Biochemist: The target is a HEPN domain-containing protein, and the binder is a nanobody.

Target sequence: MDNSLLDYCNEMASITSSYPDLQNRNIVGRAYYHAFHHAKFHLDSRLDWIQTTTKGGVHMQLYSKLKGYDKEVSSITKLNAEKLYSKLNALKKLRTRADYKLESVITKEIANFSIEESKRISELFIEI

Starting nanobody: EVQLVESGGGLVQAGGSLRLSCVASGIISDDDFLAWYRQPPGNERDWVATILDENTRSADSVKGRFTVSRDNAKNTLYLQMNSLEPEDTATYYCWDSDRRIWGQGTLVTVSS

Predicted complex (target, then binder):
Amino acid sequence: MDNSLLDYCNEMASITSSYPDLQNRNIVGRAYYHAFHHAKFHLDSRLDWIQTTTKGGVHMQLYSKLKGYDKEVSSITKLNAEKLYSKLNALKKLRTRADYKLESVITKEIANFSIEESKRISELFIEI
Amino acid sequence: EVQLVESGGGLVQAGGSLRLSCVASGIISDDDFLAWYRQPPGNERDWVATILDENTRSADSVKGRFTVSRDNAKNTLYLQMNSLEPEDTATYYCWDSDRRIWGQGTLVTVSS
């Protein structure tokens, strides 16, 4: 997985828009997408991640693995699994707000939070 | 209607510490994007720190000195401020993004 989507988020965050709320919502969504697929890619291909029997789509399967971490099915530590879960879940909550709660304000600070947490997730995989 | 009420401000000497509280009249949860802002005298309101779930982010100017936290059982957001500097003098506000509400603010004055 490359970082082009996160790089795009950083570029968009630096541009003044006539539609700042919409721009921030887009950034939140793309930062989450970047983080989720980075995590799935590295966990599926690098970290000896064993497929769970949990029903549901790709998102539910990933969150189930991270929340129920078991050494026997993964090479990452329990602490790192908890960090990944917390960061991914926070990004997911913000993405849900950005996509579905039009009455909520998505500020530049929220967009920047999403970019930073997405970057921290990518950096965590470099260390493990 | 939910209200946010800040407390804990006051006069403190440089190098000192204060803990600000922001009590919500309604239930707050890990899903709420909560933040502290501050407004120095004669200036615009500046972002200080943010918490969502267990994840926090702080402005560079306060990183390492200020810690944001929450106690959902008490519907309270906290800001622990250590190693205070005169530049930290401001009215401090809490912000609830989902409800789009500000508190009324609490004044912190740091003397040299």

Where do they meet?

Structural biologist: On a mostly helical surface of the target, where A90, L94, I110 and F113 form a hydrophobic patch among polar and charged residues such as S86, K93, R97 and E116. Numbering is sequential along each chain, with no antibody scheme. Every structure and outcome here is a model's prediction, plausible but untested by experiment.

Biochemist: What does R100K do in the nanobody's CDR3?

Structural biologist: R100 rests against target V105 and hydrogen-bonds to the backbone of target E103. Predicted affinity is about the same with lysine, so the starting design remains the current lead. K100 keeps the V105 contact without the hydrogen bond, while binder E54 gains one to target S86. The bond to E103 may be dispensable, or its loss offset.

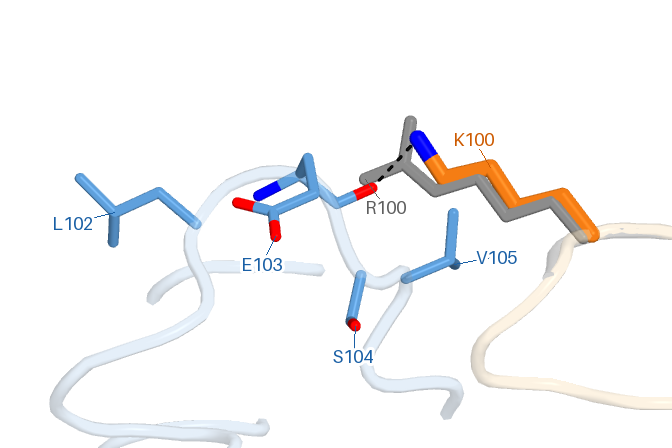
R100K beside target E103 and V105, with the old side chain gray, the new one orange and target residues blue. These views use one predicted model apiece and draw its polar contacts as dashes; some don't hold up in repeat predictions, and the text doesn't count them.

Biochemist: And F33D, in CDR1?

Structural biologist: F33 lies against target L94, I110 and F113. Aspartate is predicted to diminish binding. No reliable arrangement of the complex emerges, but putting a charge against that hydrophobic patch is probably costly.

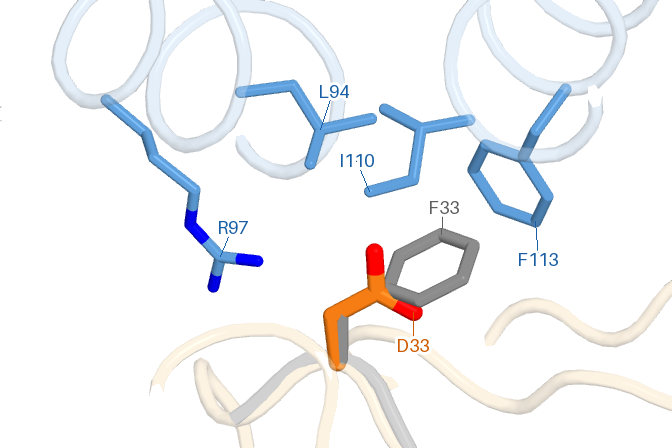
F33D overlaid on the earlier pose, with target L94, I110 and F113.

Biochemist: What about N55H with R57A, both in CDR2?

Structural biologist: N55 hydrogen-bonds to target S86 and touches K87, while R57 leans on target F113 and E116. This design is predicted to bind worse. Its placement is uncertain, and neither mutation can be blamed individually.

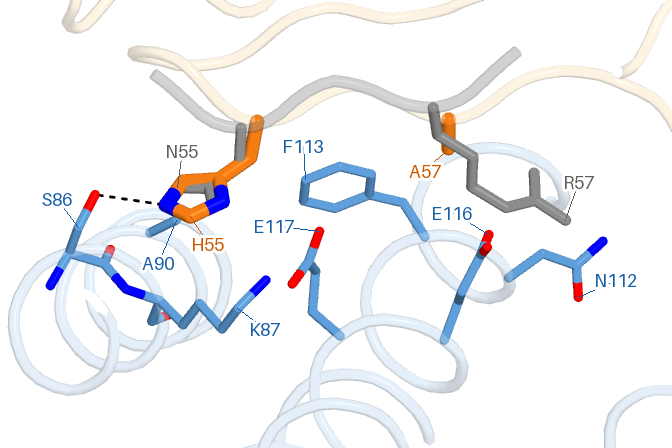
N55H and R57A with target S86, K87, F113 and E116.

Biochemist: How does F33E fare?

Structural biologist: It replaces the ring that meets target L94, I110 and F113, and predicted affinity is lower. There is no dependable pose to inspect, but a longer acid presumably suits the patch no better than aspartate.

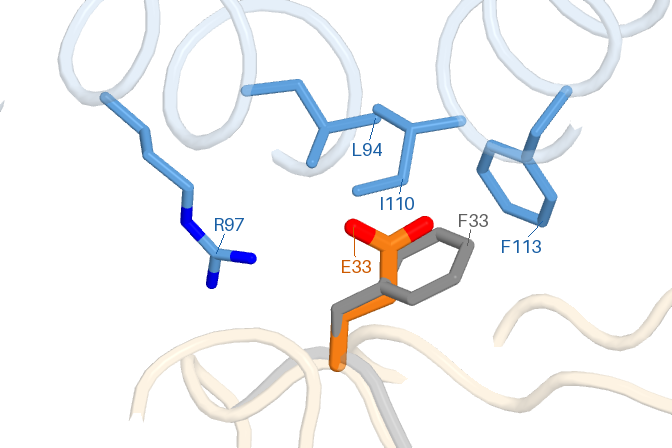
F33E overlaid on the earlier pose, near target L94, I110 and F113.

Biochemist: And D31Y together with F33T?

Structural biologist: In CDR1, D31 forms a salt bridge with target K93 and a backbone hydrogen bond to target R97, and F33 covers the hydrophobic patch. The pair is predicted to be harmful, and the docking is unresolved. Losing the charge pair, the ring or both could be responsible.

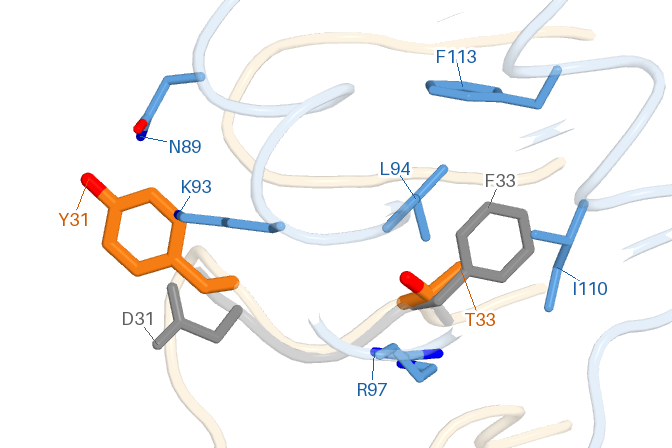
D31Y and F33T overlaid on the earlier pose, with target K93, L94, R97 and F113.

Biochemist: What happens with F33Y?

Structural biologist: This adds only a hydroxyl to the ring facing target L94, I110 and F113. The design is predicted to bind more weakly, with no well-defined pose. Aromaticity alone seems insufficient, perhaps because the hydroxyl finds no room or no polar partner.

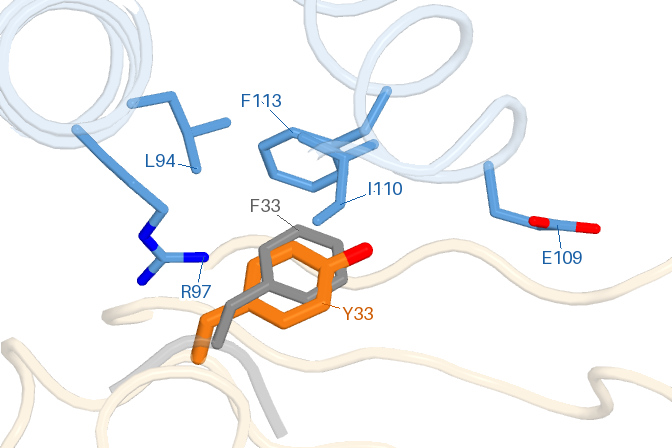
F33Y among target L94, I110 and F113.

Biochemist: Back in CDR3, what about R100Y?

Structural biologist: The arginine touches target V105 and the E103 backbone. Tyrosine is predicted to diminish binding. Its contacts cannot be trusted, but since lysine is tolerated, positive charge or flexibility may matter here.

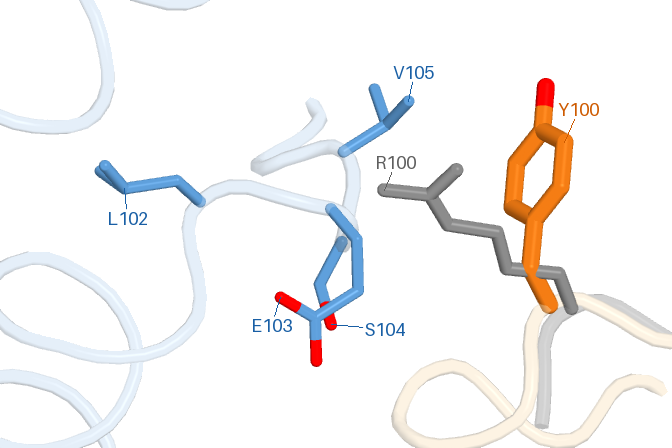
R100Y near target E103, S104 and V105.

Biochemist: And R100L?

Structural biologist: The same contacts with target V105 and E103 are at stake. Predicted affinity is lower, so the starting design is still the current lead. The binding geometry is unclear, though hydrophobic bulk apparently cannot replace a long, basic side chain.

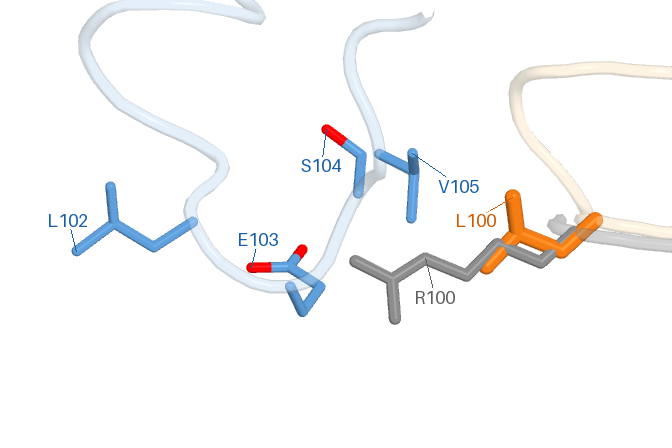
R100L alongside target E103, S104 and V105.

Biochemist: What does L52M do in CDR2?

Structural biologist: L52 sits on target A90, L94 and F113. Methionine is predicted to boost binding, and this design becomes the current lead. M52 keeps those contacts and also reaches target K93, so its flexible chain may fit the patch better. Nearby, binder D53 trades its salt bridge with K93 for a hydrogen bond to target S86, and binder T56 gains a backbone hydrogen bond to target R120.

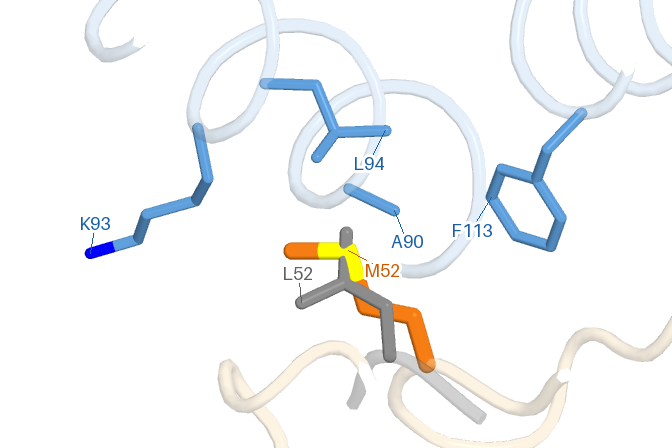
L52M with target A90, K93, L94 and F113.

Biochemist: On that background, how about R57A with S97D?

Structural biologist: R57 now lies along target N112, F113 and E116, and the binder's S97, in CDR3, hydrogen-bonds to the target's R97. Together the mutations are predicted to be harmful. Binder D97 makes a salt bridge with that arginine, but A57 only grazes F113, and binder R100 loses its bond to target E103. The lost packing may outweigh the new charge pair, though this design cannot separate them.

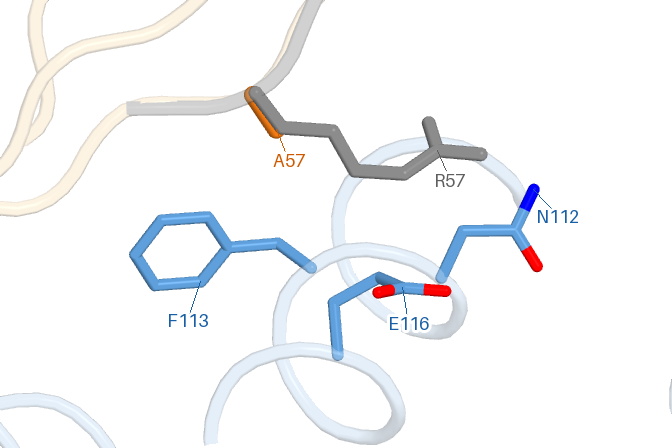
R57A near target N112, F113 and E116.

Biochemist: And R57Y alone?

Structural biologist: Again the arginine's partners are target N112, F113 and E116. The tyrosine design is predicted to bind worse. Y57 touches the same residues, while binder D53 switches from target S86 back to K93. These contacts do not readily explain the loss.

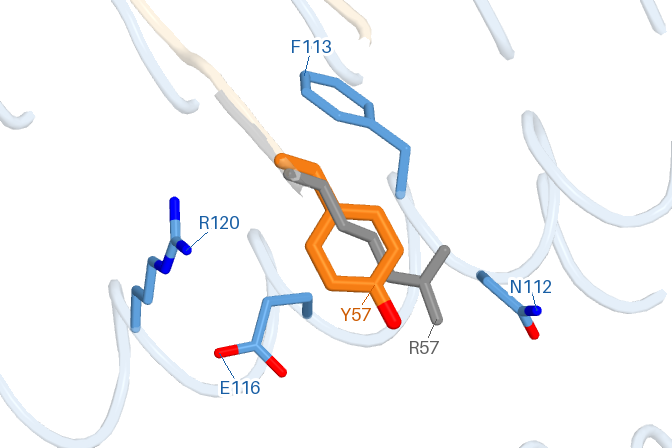
R57Y with target N112, F113, E116 and R120.

Biochemist: What about F33L combined with M52W?

Structural biologist: Both original residues touch target L94 and F113, with F33 also reaching I110 and M52 reaching A90 and K93. Predicted affinity is lower. The nanobody shifts, leaving L33 against target R97, while W52 keeps L94 and F113 and hydrogen-bonds to the A90 backbone. Binder D31 gains backbone hydrogen bonds but loses its salt bridge with K93. Reshaping both side chains probably disturbs the fit, even though they remain hydrophobic.

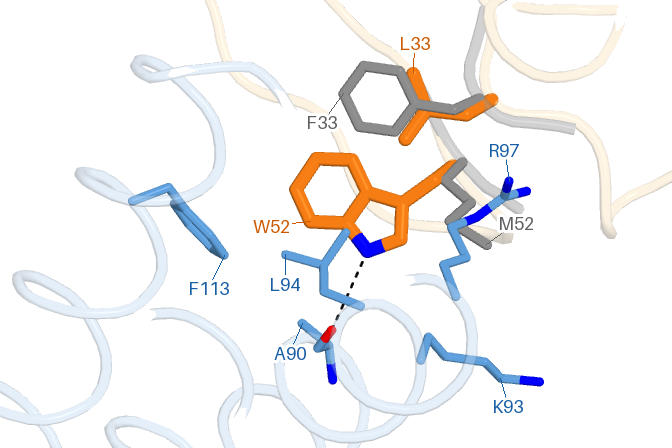
F33L and M52W with target A90, L94, R97 and F113, the old binder overlaid on the new pose.

Biochemist: How does T50I fare?

Structural biologist: In the current lead, T50 of CDR2 just brushes target F113. Isoleucine is predicted to diminish binding. I50 makes fuller contact with F113, but binder M52 loses that ring and binder D53 loses its bond to target S86. The larger residue may compete with methionine for space.

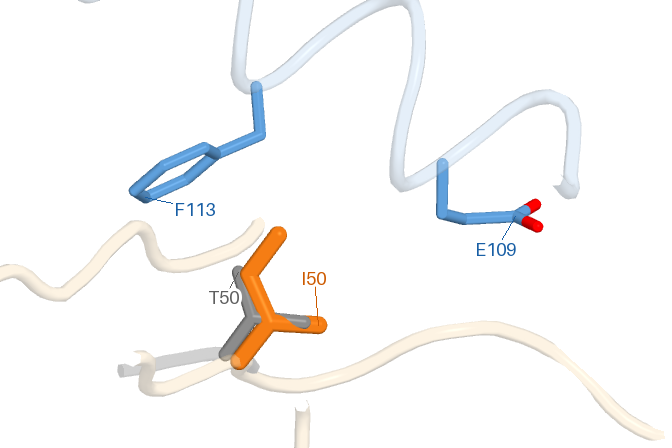
T50I beside target E109 and F113.

Biochemist: And D53A with R57N?

Structural biologist: D53 hydrogen-bonds to target S86, and R57 spans target N112, F113 and E116. This design is predicted to bind more tightly, so both mutations join L52M in the current lead. A53 scarcely meets S86, and N57 retains only E116. Framework residue Y37 of the binder gains contact with target E109, while M52 loses target K93. The contacts offer no clear explanation. Having fewer charged groups to desolvate might help, but neither mutation can take the credit alone.

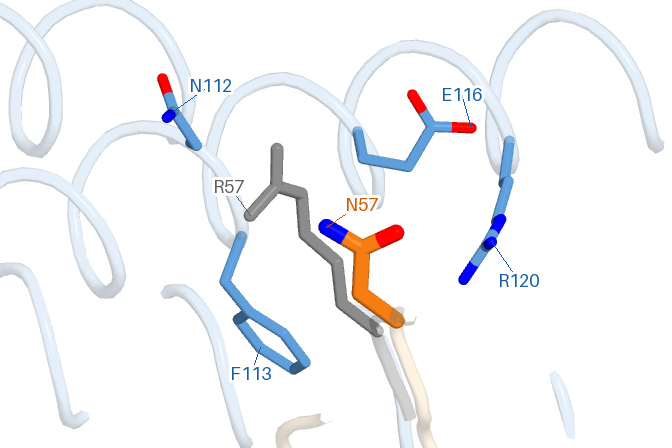
R57N near target N112, F113 and E116.

Biochemist: From there, what does N57Y do?

Structural biologist: N57 touches only target E116. Tyrosine is predicted to be harmful, although it reaches target F113, E116, E117 and R120. More contact need not be favorable, and a bulky ring may be poorly suited to this largely charged edge.

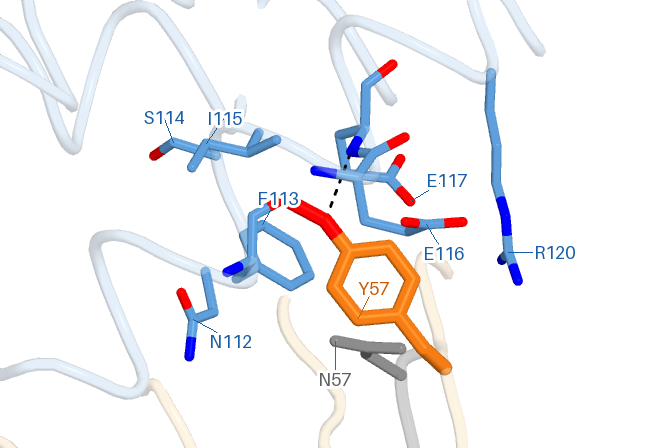
N57Y among target F113, E116, E117 and R120.

Biochemist: What about F33Y with N57D?

Structural biologist: F33 covers target L94, I110 and F113, and N57 adjoins target E116. Predicted affinity is far lower, and the nanobody has no convincing placement. F33Y is already unfavorable alone in the starting design, and an acid beside E116 could add repulsion, but their shares are unknown.

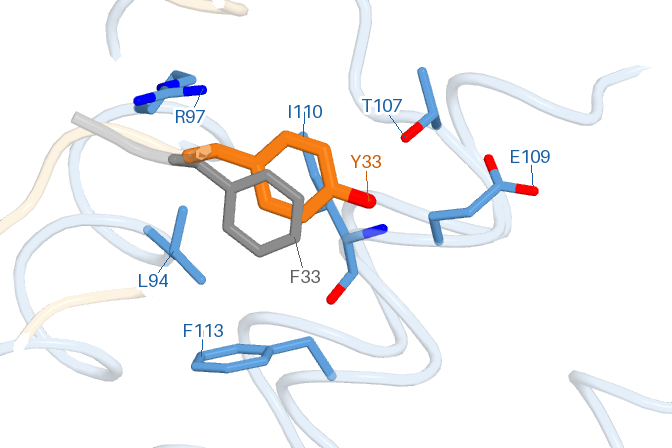
F33Y overlaid on the earlier pose, beside target L94, I110 and F113.

Biochemist: And S97D by itself?

Structural biologist: The binder's serine hydrogen-bonds to target R97. Aspartate is predicted to be helpful and is carried into the current lead. It forms a salt bridge with R97, the likely source of the gain, and binder M52 regains target K93. Meanwhile, binder R100 loses its bond to target E103 and sits near the like-charged R97. This outcome suggests that R57A is the liability in the earlier pairing, although the backgrounds differ.

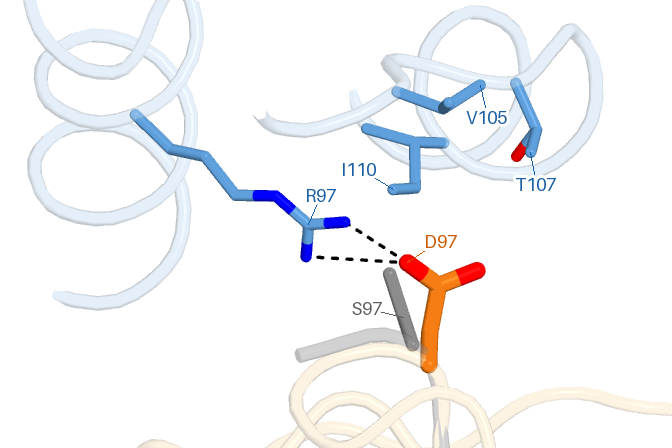
Binder S97D with target R97, V105, T107 and I110.

Biochemist: How about N55S with R100K?

Structural biologist: N55 now hydrogen-bonds to target S86 and K87 and nestles against K87, F113 and E117, while R100 is close to target R97. The pair is predicted to be harmless but no real help, so the current lead stands. S55 bonds to K87 and E117 and still touches F113. K100 bonds to target S104 but stays near R97. Among other changes, binder D32 gains a salt bridge with target K93 and binder E54 loses its bond to S86, so gains and losses may cancel.

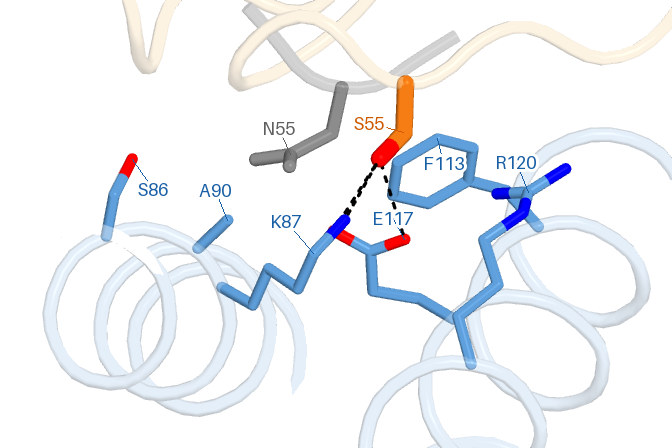
N55S with target S86, K87, F113 and E117.

Biochemist: Which design comes out best overall?

Structural biologist: The one carrying L52M, D53A, R57N and S97D, which is predicted to bind far better than the starting nanobody.

Its sequence: EVQLVESGGGLVQAGGSLRLSCVASGIISDDDFLAWYRQPPGNERDWVATIMAENTNSADSVKGRFTVSRDNAKNTLYLQMNSLEPEDTATYYCWDDDRRIWGQGTLVTVSS

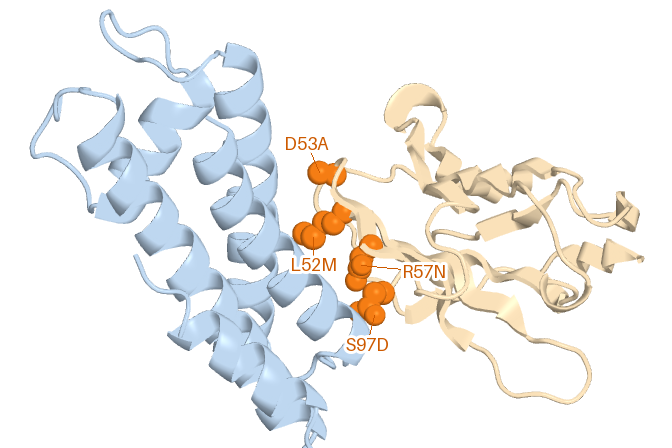
The whole final complex, with the target pale blue, the binder pale orange and side chains that differ from the start as orange spheres.

Biochemist: So what does this target want from a binder?

Structural biologist: The predictions favor a closely fitted hydrophobic center, with binder F33 and M52 covering target A90, L94, I110 and F113. Around it, they favor acids facing the target's basic residues: binder D31 at K93, and binder D97 and D98 at R97. In CDR2, E54, N55 and the backbone of T56 supply hydrogen bonds to target S86, K87 and R120, while framework W47 rests on target E109.

They also favor alanine at binder position 53 paired with asparagine at 57, and arginine or lysine at 100. They argue against acids or tyrosine at 33, leucine at 33 combined with tryptophan at 52, isoleucine at 50, tyrosine or leucine at 100, and tyrosine or probably alanine at 57.